# Tracing substitutions in a minibinder against a cyanobacterial low-complexity protein

The target was a low-complexity protein from Cyanobacteriota, possibly a single domain of it: MDSQDIYQRYCAGDRDFRGWDLSGINLSKINLSQADLSQANLSKARLSGANLSQVNLTQANLKSADLCDADLRGADLTDADLKSAFLLRAKLTDSKLEGTNLKWASLMQVTPSNIDLSKAIIGGTIMPLGYSSGY

The starting design was a 91-residue minibinder: MKKLEVESEELEKAFKELQKIIKEVEEIAGKDPDFARLYKPRVKKGRALMKYGKDEETALEEIEDIKENLERLLELTKQREEEERKKKKKQ

Structure prediction before any mutation:
């Protein structure tokens, strides 16, 4: 599966990408707002600068994904696996993070800086202000 | 005694591999402030593992996670440099 196929489907109005294998794909700066990517495999995907606002990413695999500068406002990341993901400057306002695996993820400079991670799984996580997790 | 020597030897090898990856990251990604923000906390954690002494199994597991993270950062650094070159040519 390549980025051209996804771009064409999205522009045609398709929002259903549930369970797709998109591992390692380059989707930098793509607009997939409001899409359903639940249970998709996005491990090692490049999503830097992507618009993922209000996306359903429940149970998605985002291990080691590049989400730097991504717009995840209102996204549902419930039970998603973001182990070792890079979220430098990502926008996470109003996102759902219950059960989200953020072990070894970097949340440096995400907004909001006081994001509530009490229901996420953390460990070795770089927090928004640059501290390693223990918070 | 032989178990301690083997465990120490395996941990020593793992630390050497981590130091090699750290050197590569600092040489390649050190020019980009964003990647410095991403790798420096991992380097600090790796060095803390050497100093504070955890059980060998825990240390080896954490070293592997750090190594994988830094290798991914190297890959991303190269990809972003290529994209920047293309962006400048279009401008």
């Amino acid at each position: 599966m390549d980025s051209q196929d996804i771009y064409q489907r999205y522009c045609a109005g398709d929002r259903d990408f549930r369970g797709w294998d998109l591992s390692g794909i380059n989707l930098s700066k793509i607009n997939l707002s409001q899409a359903d990517l639940s249970q998709a495999n996005l491990s090692k995907a490049r999503l830097s600068g992507a618009n993922l606002s209000q996306v359903n990413l429940t149970q998605a695999n985002l291990k080691s994904a590049d989400l730097c500068d991504a717009d995840l406002r209102g996204a549902d990341l419930t039970d998603a696996d973001l182990k070792s993901a890079f979220l430098l400057r990502a926008k996470l306002t109003d996102s759902k993070l219950e059960g989200t695996n953020l072990k070894w993820a970097s949340l440096m400079q995400v907004t909001p800086s006081n994001i509530d991670l009490s229901k996420a799984i953390i460990g070795g996580t770089i927090m928004p202000l640059g501290y390693s997790s223990g918070y | 005694m032989k178990k301690l020597e083997v465990e120490s030897e395996e941990l020593e090898k793992a630390f050497k591999e981590l130091q090699k990856i750290i050197k590569e990251v600092e040489e390649i990604a050190g020019k980009d402030p964003d990647f410095a923000r991403l790798y420096k906390p991992r380097v600090k954690k790796g060095r803390a593992l050497m100093k504070y002494g955890k059980d060998e199994e825990t240390a080896l597991e954490e070293i592997e996670d750090i190594k994988e993270n830094l290798e991914r950062l190297l890959e991303l650094t190269k990809q972003r440099e290529e994209e920047e070159r293309k962006k400048k040519k279009k401008q």

The site consisted mostly of target loops, with some strand residues such as Gly124 and Ile126. It combined aromatic and aliphatic side chains (Phe86, Leu88, Trp104, Met108) with charged ones (Lys44, Arg46, Asp66, Lys83, Arg89), and the binder faced it with its second and third helices. All structures and binding effects described here were computed, and none was observed experimentally. Each round altered the working design, meaning the best one so far, and was compared with it.

## Round 1: I66F + R72P

I66F + R72P was far inferior by the score. On helix 3, Ile66 had rested against the target's Trp104, while Arg72 had hydrogen-bonded to the backbone of target Lys44 and Ser64 and lain against Lys44 and Phe86. The variant could not be placed reliably. Proline cannot make those bonds and disrupts helices, but the bulkier phenylalanine may also have contributed.

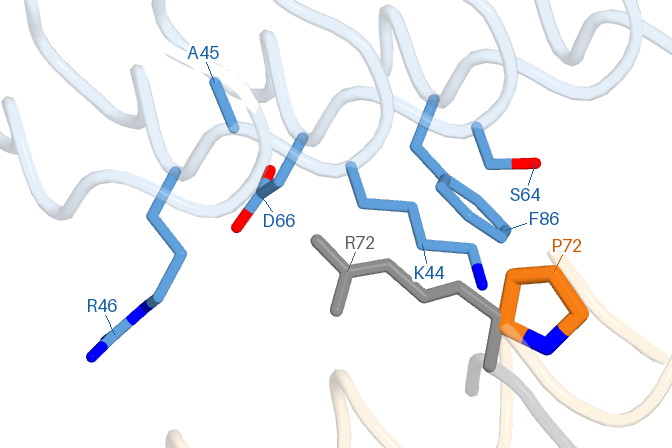
R72P is shown with the old side chain in gray, the new one in orange, and target residues including Lys44, Ser64 and Phe86 in blue. Only one of the repeated predictions is pictured each time, with dashes for its possible hydrogen bonds; some don't hold up in repeat predictions, and the text doesn't count them.

## Round 2: R80H

The score rated R80H inferior. Arg80, on helix 3, had formed a salt bridge with the target's Asp66, despite lying near the like charge of target Arg46. No dependable binding arrangement was predicted for the variant. Histidine is shorter and mostly neutral, so it probably could not replace that bridge.

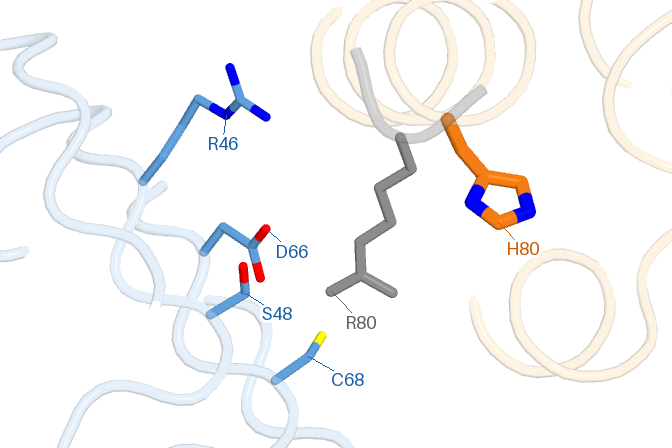
R80H is shown beside target Arg46 and Asp66.

## Round 3: R42Q

R42Q came out about level by the score, and the working design was retained. Arg42, on helix 2, had hydrogen-bonded to the backbone of target Trp104, Ala105 and Gly124 and touched Trp104 and Ile126. Glutamine kept only the packing on Trp104. Binder Lys45 picked up Ile126, while binder Arg37 left target Met108. The arginine's hydrogen bonds were apparently dispensable here, or their loss was offset.

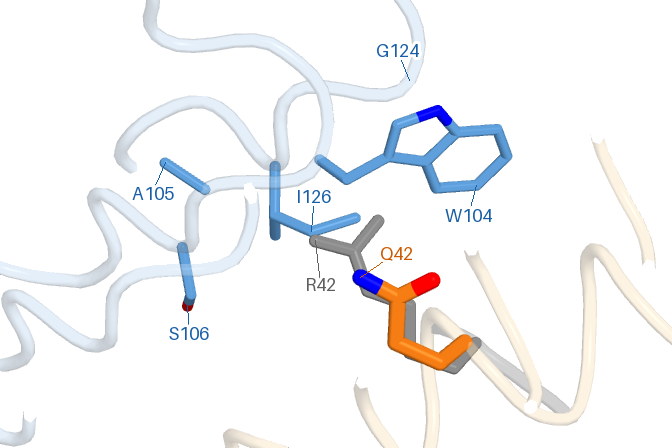
R42Q is shown with target Trp104, Ala105, Gly124 and Ile126.

## Round 4: E83K

With E83K, the design was inferior by the score. Glu83, on helix 3, had paired with the target's Arg46, and the variant's position on the target was uncertain. Reversing the charge would be expected to turn that attraction into repulsion.

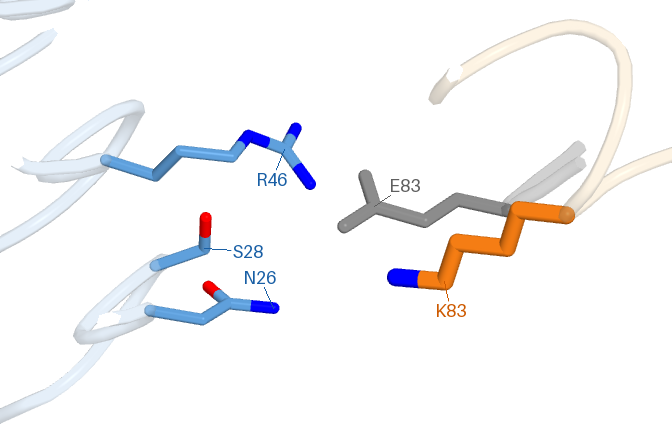
E83K, laid onto the earlier design's pose, is shown near target Asn26, Ser28 and Arg46.

## Round 5: R72E

R72E proved far inferior by the score. No trustworthy complex emerged to replace the one in which Arg72 bonded to the target backbone at Lys44 and Ser64. Arginine donates hydrogen bonds, as backbone carbonyls require, whereas glutamate accepts them. Its negative charge may also have been unwelcome near target Asp66.

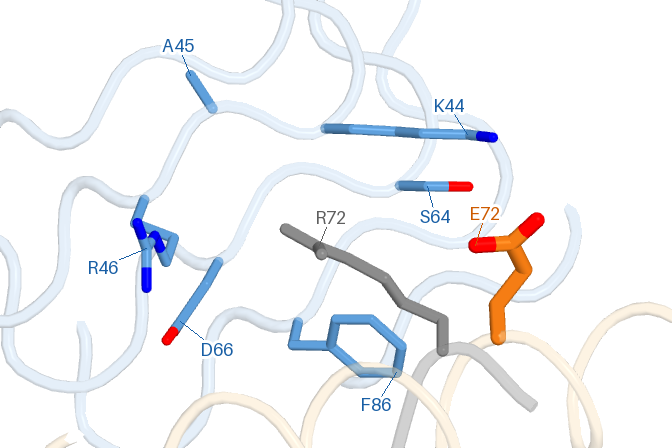
R72E is shown among target Lys44, Ser64, Asp66 and Phe86.

## Round 6: D34I + R42K

The pair D34I + R42K was far inferior by the score. Both sat on helix 2, and the variant had no reliable placement. Isoleucine could not reproduce Asp34's salt bridge with target Arg89, even if it suited the adjacent target Leu88, and lysine offered fewer hydrogen-bonding options than Arg42. Since glutamine had been tolerated at 42, suspicion fell on D34I, but neither substitution was tested alone.

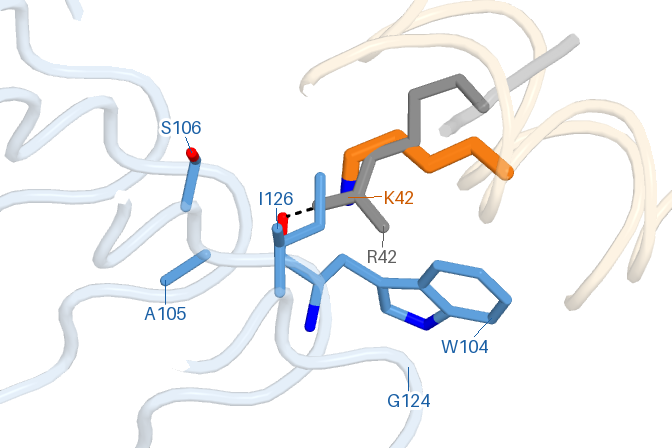
R42K is shown with target Trp104, Ala105, Gly124 and Ile126.

## Round 7: L76P

By the score, L76P was far inferior. Leu76 had nestled against the target's Asp66 and Phe86, and the variant could not be positioned with confidence. Proline lacks the amide hydrogen a helix needs, so it probably distorted helix 3 as well as removing leucine's packing.

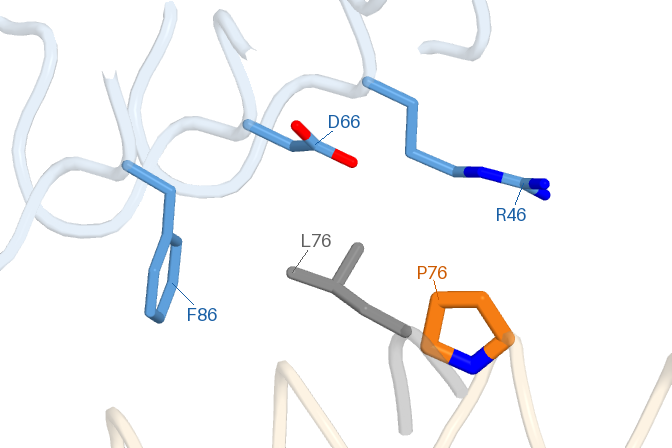
L76P is shown facing target Arg46, Asp66 and Phe86.

## Round 8: L73I

L73I was superior by the score and was carried into the working design. On helix 3, both leucine and isoleucine lay against the target's Phe86, so the contacts did not explain the gain. Isoleucine branches closer to the backbone and may simply have fitted the ring better.

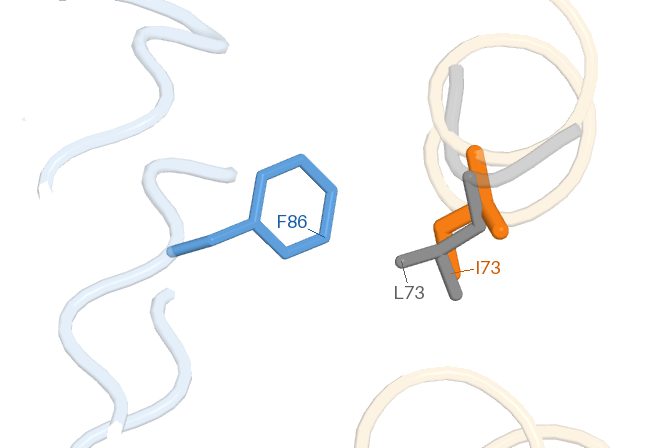
L73I is shown next to target Phe86.

## Round 9: E75M

E75M gave a design that was inferior by the score. In the working design, Glu75 on helix 3 formed a salt bridge with target Lys44, whereas methionine found no lasting partner. Binder Gln79 gained a hydrogen bond to target Arg46, but binder Asn69 lost one to the Trp104 backbone, and binder Lys87 approached the like-charged target Lys29. The missing charge pair was the simplest explanation.

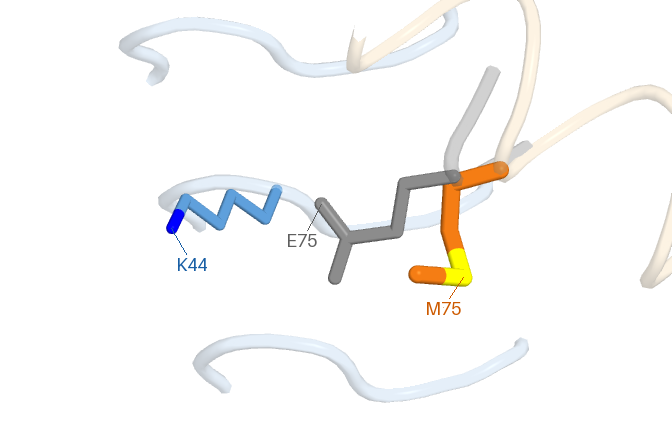
E75M is shown beside target Lys44.

## Round 10: R72V

The score placed R72V as far inferior. Arg72 had been lying against target Lys44, Ser64 and Phe86 while bonding to the backbone of the first two. The valine variant yielded no credible complex, plausibly because a short, nonpolar side chain could neither span that distance nor donate hydrogen bonds.

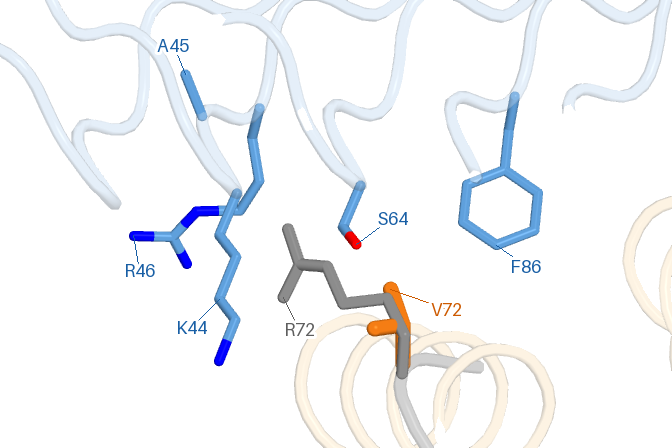
R72V is shown with target Lys44, Ser64 and Phe86.

## Round 11: L38I + Q79I

Together, L38I + Q79I were superior by the score, and both joined the working design. On helix 2, Leu38 had touched only the target's Phe86, while isoleucine also reached Ser106 and Ile126. On helix 3, Ile79 lay along target Arg46 as glutamine had, a reminder that arginine's stem offers nonpolar surface.

Elsewhere, binder Phe35 met Phe86, binder Asn69 left it, and binder Arg37 gained a hydrogen bond to target Gln109. Broader packing may have helped, but the credit could not be divided between the substitutions.

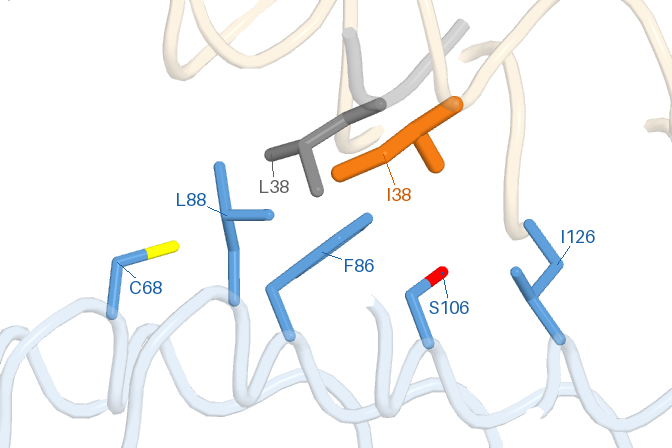
L38I is shown among target Phe86, Leu88, Ser106 and Ile126.

## Round 12: F35W

F35W was inferior by the score. Tryptophan on helix 2 touched the target's Phe86, just as phenylalanine had. Binder Asn69 gained contact with Phe86 and a hydrogen bond to the target Ser84 backbone, while binder Arg72 stopped packing against Ser64. The larger ring may have nudged its neighbors, although these mixed changes gave no clear cause.

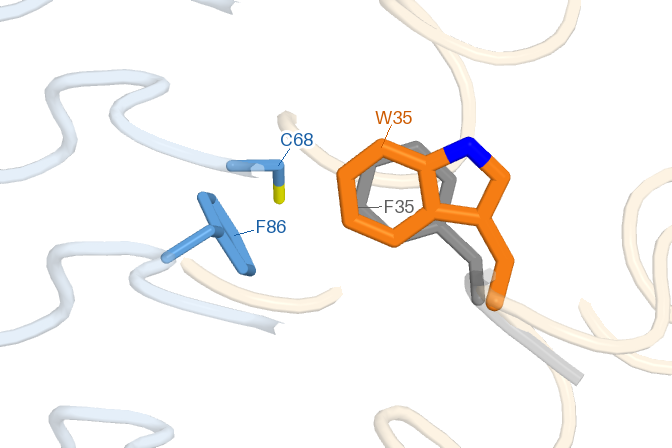
F35W is shown near target Cys68 and Phe86.

## Round 13: R72K

R72K left the design far inferior by the score, with no secure placement on the target. Lysine preserved the positive charge, so charge alone seemed insufficient. Arginine's flat guanidinium group has several hydrogen-bond donors, which probably let it engage the target backbone at Lys44 and Ser64 simultaneously.

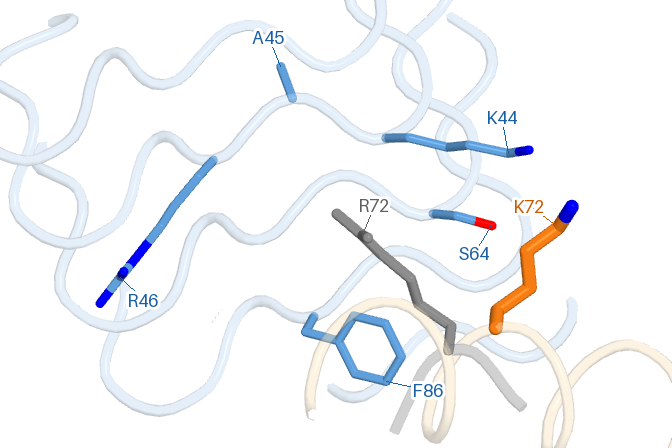
R72K is shown facing target Lys44, Ser64 and Phe86.

## Round 14: R37L + I73S

The combination R37L + I73S was inferior by the score. Arg37, on helix 2, had touched target Met108 and hydrogen-bonded to Gln109, while leucine met Leu88 instead. Serine at 73 only grazed the target's Phe86, which isoleucine had packed against. Binder Asn69 gained Phe86, and binder Ile38 lost Ile126. Either the missing hydrogen bond or the thinner cover over the ring could have been responsible.

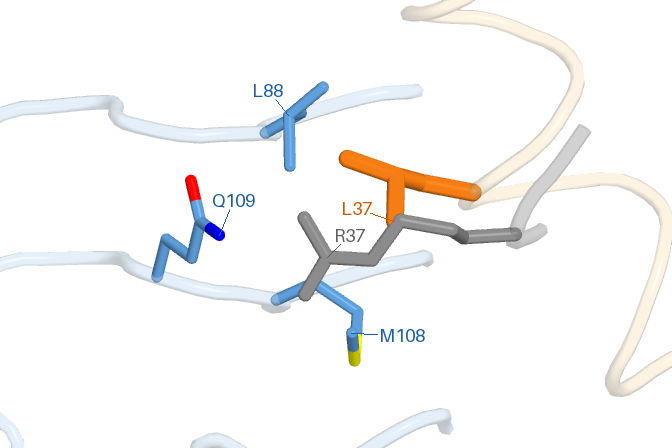
R37L is shown with target Leu88, Met108 and Gln109.

## Round 15: R72M

For R72M, the score was inferior. Methionine retained contact with the target's Phe86 but gave up all of arginine's interactions with Lys44 and Ser64. Binder Asn69 gained Phe86, and binder Arg37 lost its bond to Gln109. The setback was smaller than for the earlier replacements at 72, perhaps because a long nonpolar chain could imitate arginine's stem, though not its tip.

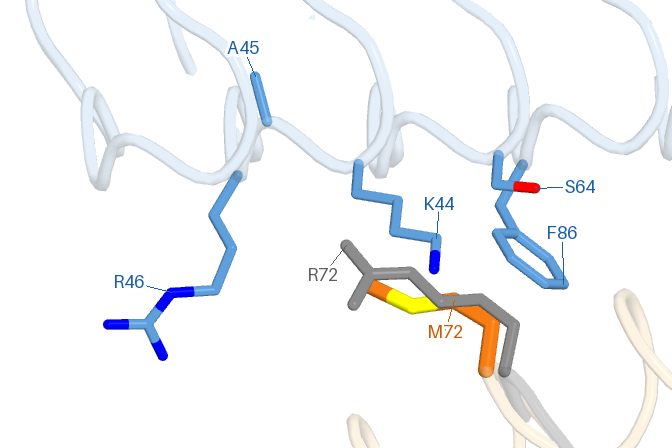
R72M is shown among target Lys44, Ser64 and Phe86.

## Round 16: R72N

R72N turned out far inferior by the score. Asparagine hydrogen-bonded to the target's Ser64 and touched Phe86, but arginine's paired backbone bonds and its contact with Lys44 were gone. Binder Ile38 also lost target Ile126. A short polar side chain apparently could not stand in for one that combined length with several donors.

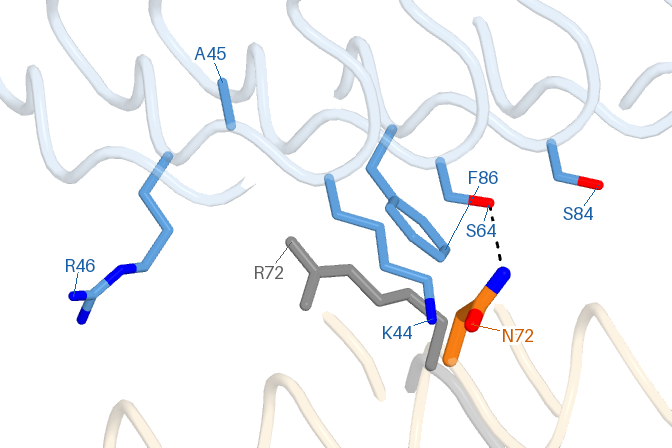
R72N is shown with target Lys44, Ser64, Ser84 and Phe86.

## Round 17: F35K

By the score, F35K was far inferior to the working design. Phe35 had leaned on the target's Phe86, while lysine made no persistent contact. Binder Asn69 gained Phe86, but Arg37 lost target Met108 and Gln109, and Ile38 lost target Ser106. Replacing the ring with a charged chain seemed to loosen this stretch of helix 2.

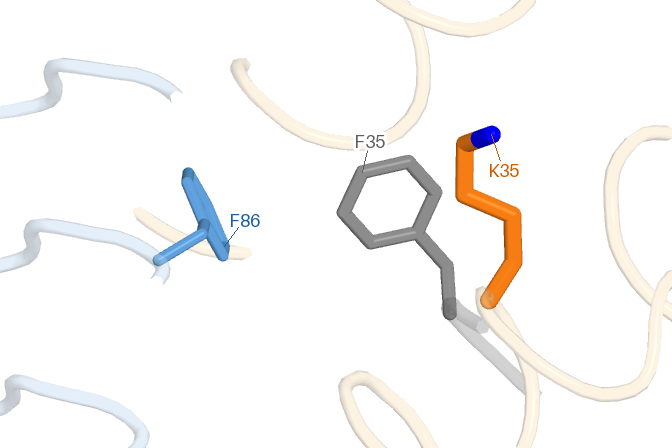
F35K is shown beside target Phe86.

## Round 18: K45Q

K45Q was superior by the score and became part of the working design. Lys45, on helix 2, had simply lain against the target's Trp104. Glutamine instead hydrogen-bonded to the target's Gly124 backbone and to Ser132, and packed against Ser132 and Tyr135. Its neutral amide can both donate and accept hydrogen bonds, which probably suited this polar edge.

Binder Asn69 gained Phe86 and a bond to the Ser84 backbone. Binder Ile38 traded Ser106 and Ile126 for Leu88, and binder Arg37 left Met108.

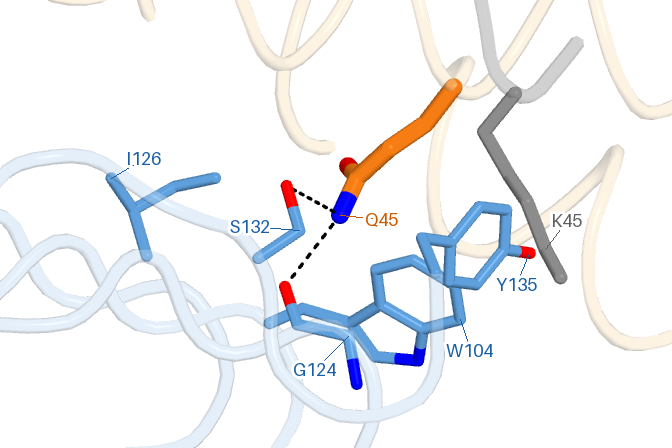
K45Q is shown with target Trp104, Gly124, Ser132 and Tyr135.

## Round 19: N69L + R80Y

The score found N69L + R80Y inferior. On helix 3, leucine at 69 packed against target Ser84, Phe86 and Trp104 but lacked asparagine's bond to the Ser84 backbone. Tyrosine at 80 touched target Arg46 and replaced the salt bridge to Asp66 with a hydrogen bond.

On helix 2, Arg42 gained bonds to target Ala105 and Ser106, Arg37 exchanged Gln109 for Met108, and Phe35 lost Phe86. The added packing may not have repaid the lost polar interactions, although neither substitution was isolated.

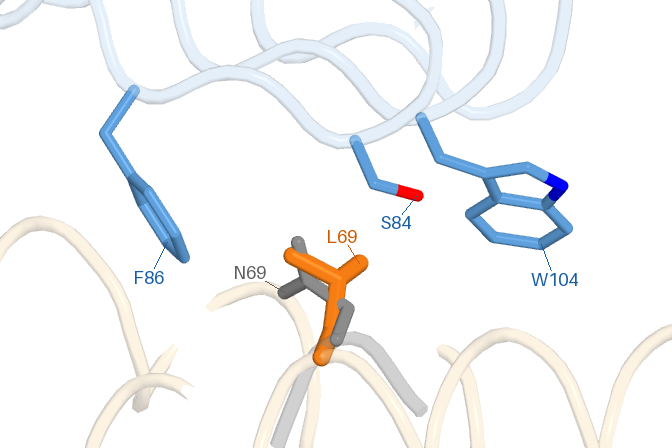
N69L is shown among target Ser84, Phe86 and Trp104.

## The resulting design

The best design overall came from round 18 and carried L38I + K45Q + L73I + Q79I. It was far superior to the start by the score, and its interface was predicted with confidence.

Its sequence was: MKKLEVESEELEKAFKELQKIIKEVEEIAGKDPDFARIYKPRVKQGRALMKYGKDEETALEEIEDIKENLERILELTKIREEEERKKKKKQ

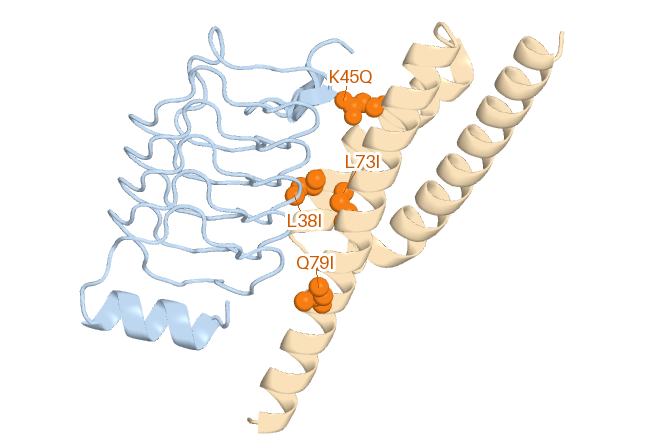
The whole final complex is shown with the target in pale blue, the binder in pale orange, and the side chains that differ from the start as orange spheres.

## What this target wants from a binder

The predictions favored a nonpolar cluster around target Phe86, built from binder Phe35, Ile38, Ile73 and Leu76, with Ile79 along target Arg46. Beside it, arginine at binder position 72 reached the target backbone at Lys44 and Ser64, and every replacement tried was inferior. At the other end, glutamine at 45 was preferred to lysine, engaging target Gly124, Ser132 and Tyr135. Target Trp104 was covered by binder Arg42, Glu62, Asp65 and Ile66, although position 42 tolerated glutamine.

The predictions also favored complementary charges: binder Arg80 with target Asp66, Glu83 with target Arg46, and Glu75 near target Lys44, although that pairing was absent from the final model. Binder Asp34 with target Arg89 probably belonged in this group too. The computed results argued against proline within helix 3, a positive charge at 83, and either lysine or the bulkier tryptophan at 35.